Reading mutations in a minibinder against a Rho termination factor-like protein

A lone tryptophan sits on a strand of the target, a Rho termination factor-like N-terminal domain-containing protein, in a site otherwise built mostly of helices and loops. The binder is a helical protein of 88 residues. All structures and effects on binding here come from computation, with no experiment behind them.

Target sequence: MPARENLPSTIARSPQKAQDTYAETLDSAIAQYGDGERAHRTALASLKHSFEKVGDHWEPKEQRGPSDEQAERGAADTALPTAGGVDANASKQHLLEVAKRLDVRGRSRMTKDELVEAIGKANDAESRRTLKAEREE

Starting binder: DLLLKKIKLYIYKKLLKESKRVADKFIYKEISYDEYKKEMKKLFKEKRKVDDKKESKEIKKVKMKFYNLFVDIFAKYGSEEDLYYYDQ

The two are predicted to dock like this:
């Protein structure tokens, strides 16, 4: 079954290019690895290479590539902080634009590192809201 | 084989229910991210025991809800390395 007919919710709310990137990679990964966790992780890695998480959806990154130091290392080291889907390598101006869309208060006085943390917290809050809504169904 | 389909559907629904419980515990900080990963690894192992190449539409729908929740949590909280290099 084509992956684009069963997209994860945040990806389904994203621009068509993000949906296509994920779905096309997932279809290819399923053909190569089978339908399991590896195929889905491969598709997510492809998505995160070009897109960043903005609340409940994904938007194109300012520059393609790894989103944070842990992704750049590529090792099995999970001790490093993650950016929660945020492009930590984006310019401060770009991070301010993302923070504005998420209504992060005090964003104009934040450093780049503070913006990354605040955007990550906003993404976390969206996960809590989404999970609560699915339980009430 | 209708009975086998019903048994598999029950197992997938149980796995989905467990994945929701584990996700809830992680989101509300009752367990760590490392513990969340361990629990999900167990659920994927159980899922693999019943996976089949040809599955009904009902089973595929429940499996997709399981994958959607898993992917949503890992996309937000997992590293790209956790998602990219798992099999290495």
């Amino acid at each position: 079954m084509p992956a684009r007919e069963n997209l994860p919710s945040t990806i389904a709310r994203s621009p068509q290019k993000a949906q296509d990137t994920y779905a096309e990679t997932l279809d290819s990964a399923i053909a190569q690895y089978g339908d399991g966790e590896r195929a889905h992780r491969t598709a997510l890695a492809s998505l995160k290479h070009s897109f960043e998480k903005v609340g409940d959806h994904w938007e194109p990154k300012e520059q393609r590539g790894p989103s944070d130091e842990q992704a750049e290392r590529g090792a099995a080291d999970t001790a490093l902080p993650t950016a929660g889907g945020v492009d930590a390598n984006a310019s401060k101006q770009h991070l301010l634009e993302v923070a504005k869309r998420l209504d992060v208060r005090g964003r104009s006085r934040m450093t780049k590192d503070e913006l990354v943390e605040a955007i990550g917290k906003a993404n976390d809050a969206e996960s809590r809201r989404t999970l609560k809504a699915e339980r009430e169904e | 084989d209708l009975l086998l389909k019903k048994i598999k559907l029950y197992i997938y629904k149980k796995l989905l229910k467990e994945s929701k419980r584990v996700a809830d515990k992680f989101i509300y900080k009752e367990i760590s991210y490392d513990e969340y990963k361990k629990e999900m690894k167990k659920l994927f192992k159980e899922k693999r025991k019943v996976d089949d190449k040809k599955e009904s539409k009902e089973i595929k729908k429940v499996k997709m809800k399981f994958y959607n929740l898993f992917v949503d949590i890992f996309a937000k909280y997992g590293s790209e390395e956790d998602l990219y290099y798992y099999d290495q």

Every mutation is in the binder and is made on the best design so far.

How would isoleucine 27 to phenylalanine, with glutamate 80 to arginine, change engagement with the target? Ile27, in helix 1, rests on target Arg128 and Leu131; Glu80, in helix 4, grazes target Lys48, His49 and Pro66.

Result: Predicted engagement weakens, and no reliable pose emerges. A bulky ring or a positive charge near Lys48 could be responsible.

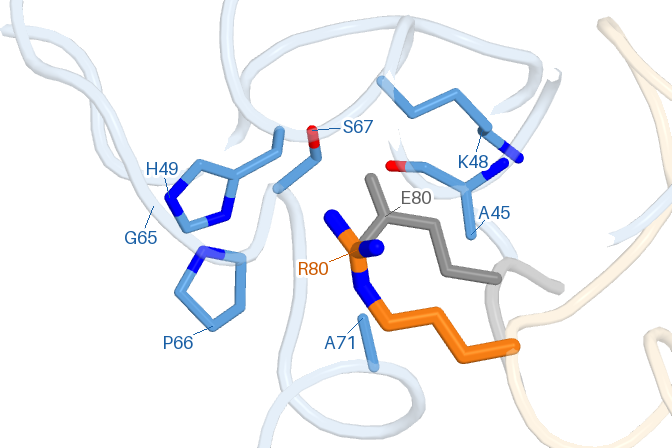
Glutamate 80 to arginine, overlaid on the earlier pose near target Lys48, His49 and Pro66; close-ups show old side chains gray, new ones orange and target residues blue. In every panel, a dashed line is a polar contact in that particular model; the discussion ignores those that don't recur across predictions.

Which is predicted to bind more tightly, the tyrosine 67 to lysine mutant or the best design so far? Tyr67, in helix 3, lies against target Asp35, Gly36 and His40, hydrogen-bonding to Asp35's backbone.

Result: The best design so far, according to the model. The mutant cannot be placed confidently, perhaps because a flexible chain replaces a flat ring poorly.

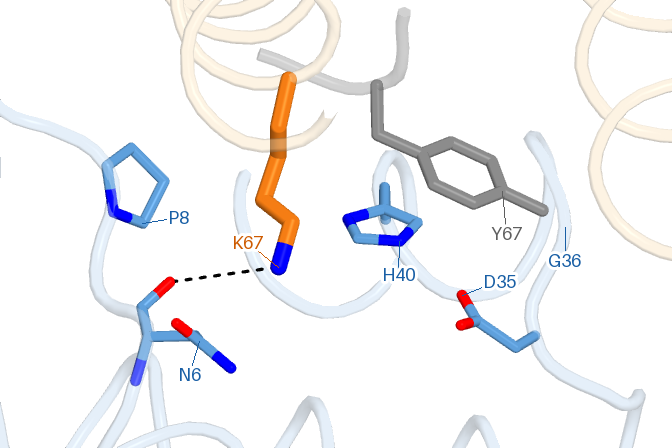
Tyrosine 67 to lysine, with target Asp35, Gly36 and His40.

Would lysine 20 to arginine, with aspartate 82 to tyrosine, disrupt binding? Lys20, in helix 1, brushes target Glu134, and Asp82, in helix 4, brushes target Arg41.

Result: Yes, predicted binding suffers and the pose is uncertain. Such light contacts do not explain why.

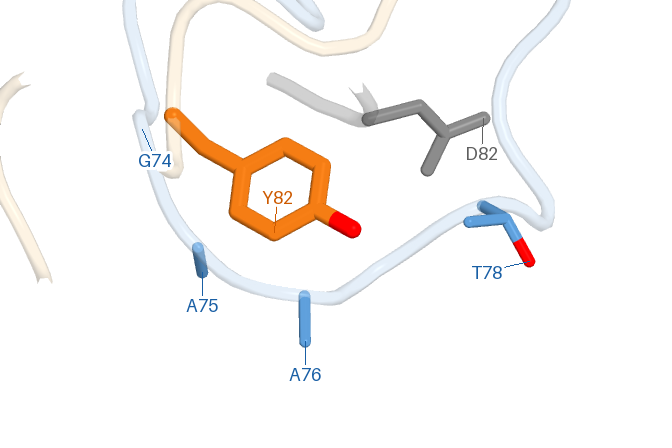
Aspartate 82 to tyrosine, overlaid on the earlier pose near target Gly74, Ala75 and Thr78.

Does aspartate 72 to glutamate retain, exceed or fall short of the best design so far? Asp72, in helix 3, only just reaches target Ser9, Thr10 and Ser127.

Result: It far exceeds it in predicted binding and is carried forward. Glu72 packs against target Pro8 and Thr10, hydrogen-bonding to the backbone of Ser9 and Thr10 and to Thr10's side chain. The extra methylene probably brings the carboxylate within reach of this helix's start, where free backbone amides welcome negative charge.

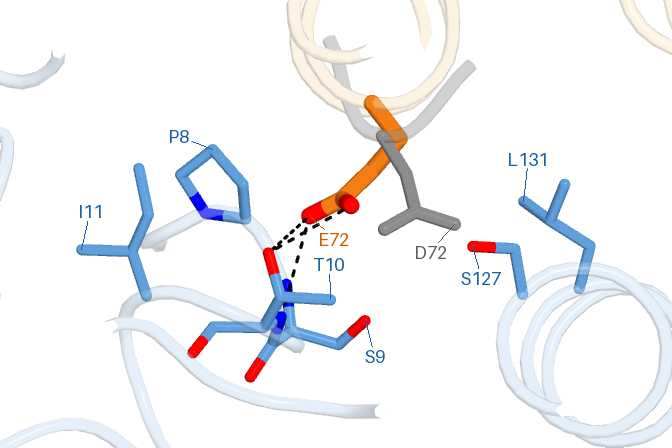
Aspartate 72 to glutamate, with target Pro8, Ser9 and Thr10.

Would glutamate 80 to leucine make the binder bind any differently? Glu80 now leans on target Ala71.

Result: Yes, more weakly in the model. Leu80 touches target Ala45 instead. Binder Asn68 loses a hydrogen bond to target Asn6 while binder Tyr67 regains one to Asp35, leaving the cause unclear.

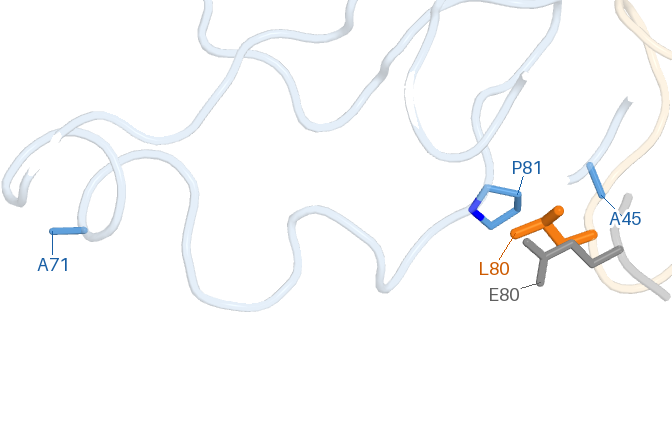
Glutamate 80 to leucine, with target Ala45, Ala71 and Pro81.

Suppose alanine 75 were changed to glutamate: is that an upgrade? Ala75, in helix 3, nestles against target Leu44 and Trp58, its backbone hydrogen-bonded to target Lys48.

Result: No, a large predicted downgrade, with no dependable pose. This snug, hydrophobic spot probably cannot house a longer, charged group.

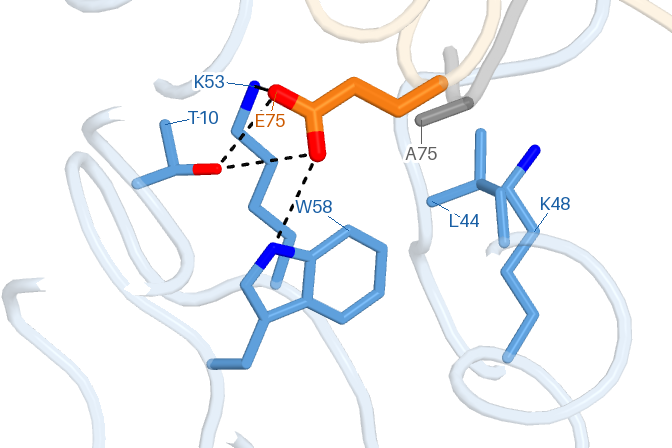
Alanine 75 to glutamate, with target Leu44, Lys48 and Trp58.

How would aspartate 24 to threonine, with tyrosine 77 to glutamate, alter engagement? Asp24, in helix 1, forms a salt bridge with target Arg135; Tyr77, in helix 3, hydrogen-bonds to target Asp124.

Result: Modelled engagement drops sharply, and placement is uncertain. Threonine cannot form the salt bridge, and glutamate may repel Asp124; either could matter.

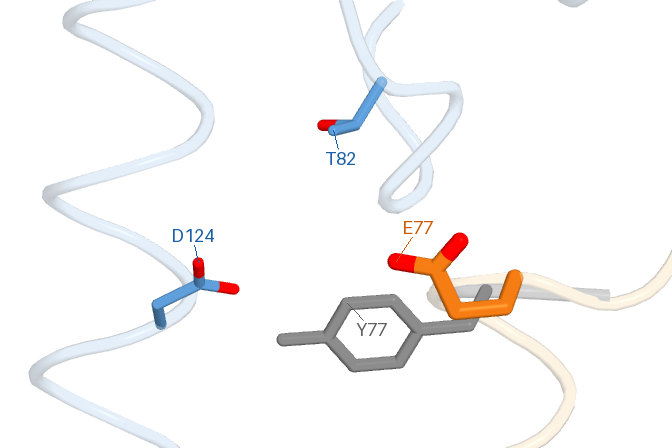
Tyrosine 77 to glutamate, with target Thr82 and Asp124.

Which is expected to hold tighter, the aspartate 24 to lysine mutant or the best design so far? Only the partner of target Arg135 changes here.

Result: The best design so far, by a wide computed margin. The mutant finds no convincing pose, plausibly because attraction to Arg135 becomes repulsion.

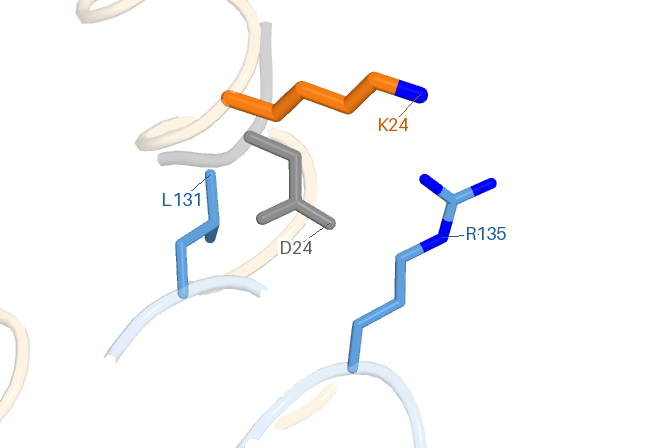
Aspartate 24 to lysine, with target Leu131 and Arg135.

Would leucine 69 to proline, with alanine 75 to isoleucine, disrupt binding? Both lie in helix 3, Leu69 skimming target Leu131 and Ala75 meeting target Leu44 and Trp58.

Result: Yes, severely in the prediction, leaving no trustworthy pose. Proline may break the helix, and isoleucine may crowd alanine's niche; their effects cannot be separated.

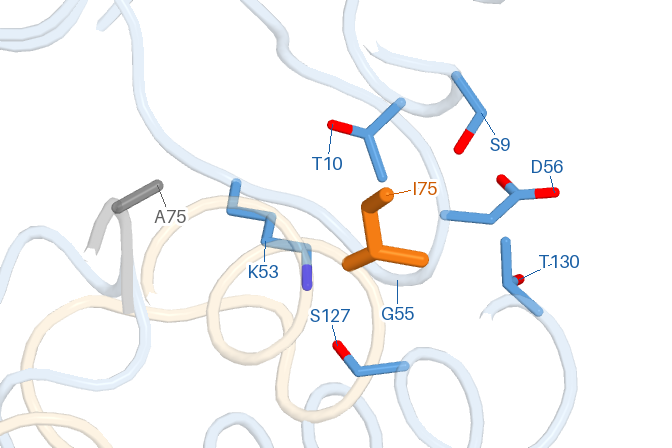
Alanine 75 to isoleucine, overlaid on the earlier pose near target Ser9, Thr10 and Lys53.

Does aspartate 87 to asparagine match, exceed or trail the best design so far? Asp87, in the binder's tail, sits near the like charge of target Glu37.

Result: Its predicted binding trails. Asn87 makes no lasting contact, the binder shifts, and its Lys76 leaves target Gly84. Removing an apparent repulsion does not help, possibly because the charge also suits nearby target Arg38 and Arg41.

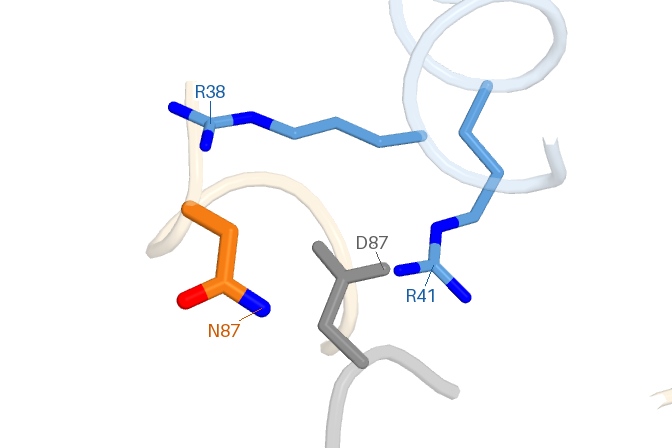
Aspartate 87 to asparagine, with the old binder overlaid on the new pose near target Arg38 and Arg41.

Would asparagine 68 to leucine, with aspartate 82 to alanine, make any difference? Asn68, in helix 3, hydrogen-bonds to target Asn6 and touches Pro8; Asp82 skims target Arg41.

Result: Yes, binding is expected to weaken. The binder docks differently, with Leu68 on target Ser28, Ala29 and Gln32, and Ala82 without a steady partner. Losing asparagine's hydrogen bonds may contribute, but neither mutation is isolated.

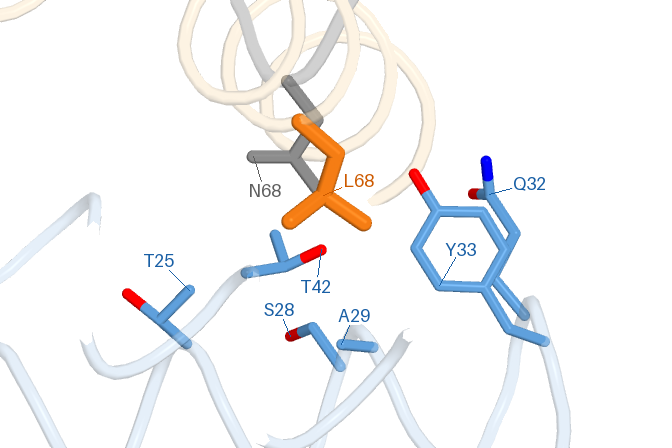
Asparagine 68 to leucine, with the old binder overlaid on the new pose near target Ser28, Ala29 and Gln32.

Would swapping aspartate 82 to threonine alone be an upgrade? The aspartate has only that faint contact with target Arg41.

Result: No, a predicted downgrade. Thr82 hydrogen-bonds to the backbone of target Ala75, but the pose shifts, costing contacts with target Arg135, Asn6 and Pro8. Every mutant replacing Asp82 has fared worse, so its charge may help orient the binder.

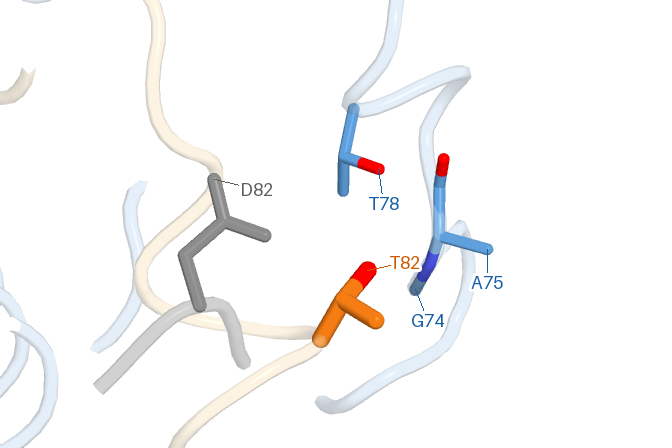
Aspartate 82 to threonine, with the old binder overlaid on the new pose near target Gly74, Ala75 and Thr78.

How would phenylalanine 74 to leucine affect engagement? Phe74, in helix 3, presses on target Arg41 and Leu44.

Result: It strengthens predicted engagement and is kept. Leu74 touches the same residues, so contacts alone do not explain the gain; a smaller hydrophobic group may fit more comfortably.

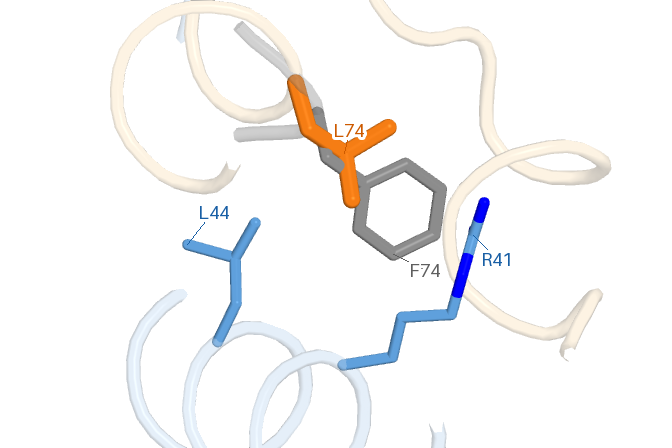
Phenylalanine 74 to leucine, with target Arg41 and Leu44.

Which has the tighter predicted binding, the best design so far or a mutant combining aspartate 24 to tyrosine and leucine 83 to methionine? Asp24 pairs with target Arg135; Leu83, in helix 4, covers target Leu44, Ala45 and Lys48.

Result: The prediction favors the best design so far. Met83 keeps leucine's partners, while Tyr24 touches Arg135 without a salt bridge. That loss is a plausible cause, though binder Lys20 and Lys63 also lose contacts and methionine is not tested alone.

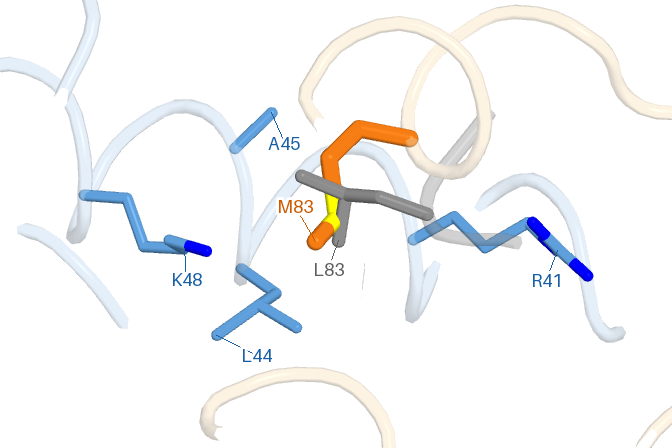
Leucine 83 to methionine, with target Leu44, Ala45 and Lys48.

Would tyrosine 85 to leucine disrupt binding? Tyr85, in the tail, hydrogen-bonds through its backbone to target Arg41.

Result: No, modelled binding looks undisturbed, and the mutation is not kept. Leu85 makes the same bond, which presumably needs no particular side chain.

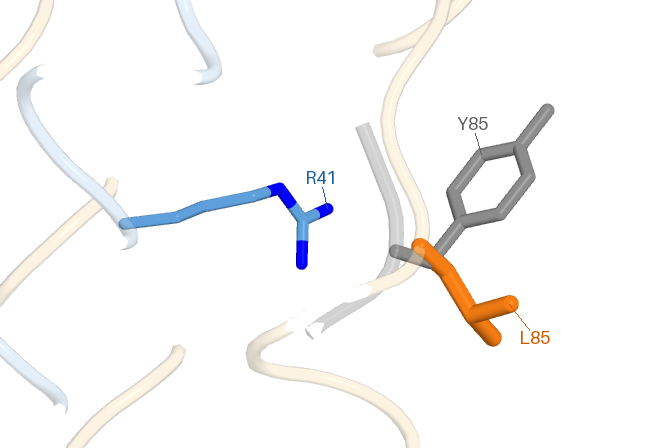
Tyrosine 85 to leucine, with target Arg41.

Does tyrosine 67 to arginine retain, exceed or fall short of the best design so far? Tyr67 now spans target Gly36, Glu37 and His40, hydrogen-bonding to Glu37's backbone.

Result: It falls far short in predicted binding, without a settled pose. As with lysine, positive charge seems no substitute for the ring, despite the acidic neighbours.

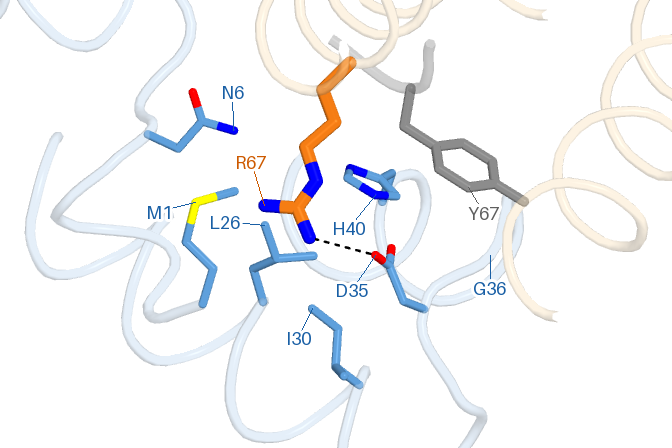
Tyrosine 67 to arginine, with target Asp35, Gly36 and His40.

Would lysine 61 to arginine change binding? Lys61, in helix 3, touches target Met1.

Result: Essentially not, by the prediction, so lysine stays. Arg61 keeps both the charge and the contact, which probably explains the tie.

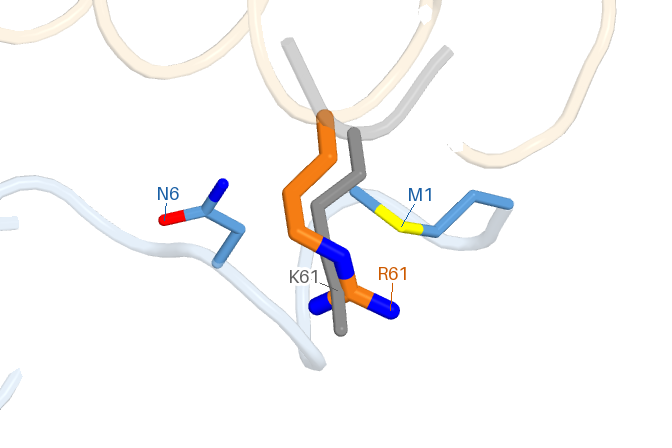
Lysine 61 to arginine, with target Met1 and Asn6.

Suppose lysine 76 to glutamine came with glutamate 80 to leucine: is that an upgrade? Lys76, in helix 3, contacts target Gly84, Asn123, Asp124 and Ser127 and hydrogen-bonds to Gly120's backbone; Glu80 grazes target Thr82.

Result: Yes, a predicted upgrade, and both are carried forward. Gln76 hydrogen-bonds to target Lys53 and Ser127, while binder Phe26 and Ile27 gain backbone bonds to target Arg128. Leu80 has no stable contact and earlier fared worse alone. Glutamine, able to accept a bond from Lys53, is thus the likelier contributor, though it is never tested separately.

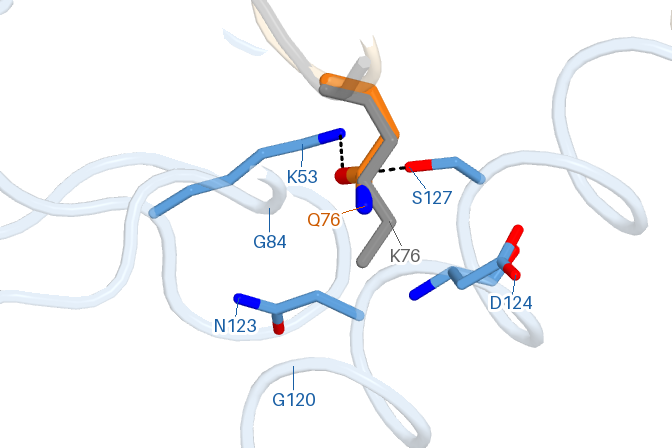
Lysine 76 to glutamine, with target Lys53, Asn123 and Ser127.

How would lysine 47 to asparagine change engagement? Lys47, in helix 2, lightly brushes target Asp35.

Result: Computed engagement is about unchanged, and lysine stays. Asn47 has no steady partner, suggesting this position contributes little.

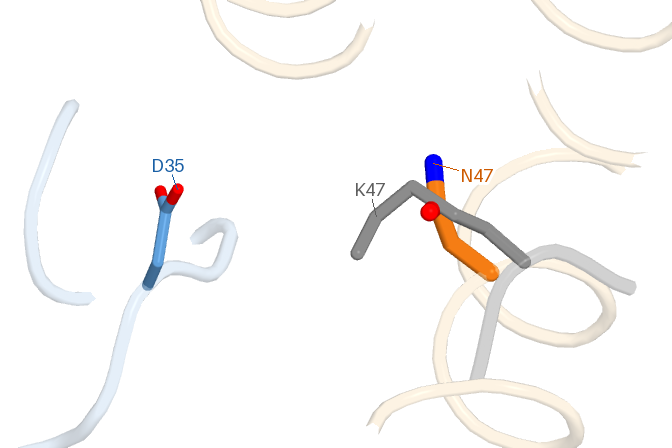
Lysine 47 to asparagine, with target Asp35.

The best design overall carries aspartate 72 to glutamate, phenylalanine 74 to leucine, lysine 76 to glutamine and glutamate 80 to leucine. It is predicted to bind far better than the start, with a confidently modelled interface.

Final binder: DLLLKKIKLYIYKKLLKESKRVADKFIYKEISYDEYKKEMKKLFKEKRKVDDKKESKEIKKVKMKFYNLFVEILAQYGSLEDLYYYDQ

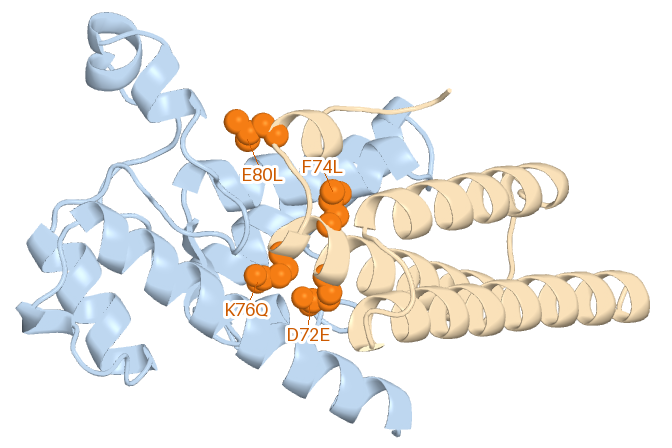
The final complex, with the target pale blue, the binder pale orange and side chains that differ from the start as orange spheres.

The predictions favor an interface centred on binder helix 3: tyrosine at 67 against target Gly36 to His40, glutamate at 72 reaching Ser9 and Thr10, leucine at 74 on Leu44, and a small alanine at 75 beside Trp58. With less certainty, they favor asparagine at 68 for target Asn6 and glutamine at 76 for Lys53 and Ser127. Outside that helix, they favor aspartate at 24 facing target Arg135, and keeping the aspartates at 82 and 87. Binder positions 47, 61 and 85 tolerate the replacements tried. The things to avoid are positive charge at 24 or 67, a large or charged group at 75, and probably proline within helix 3.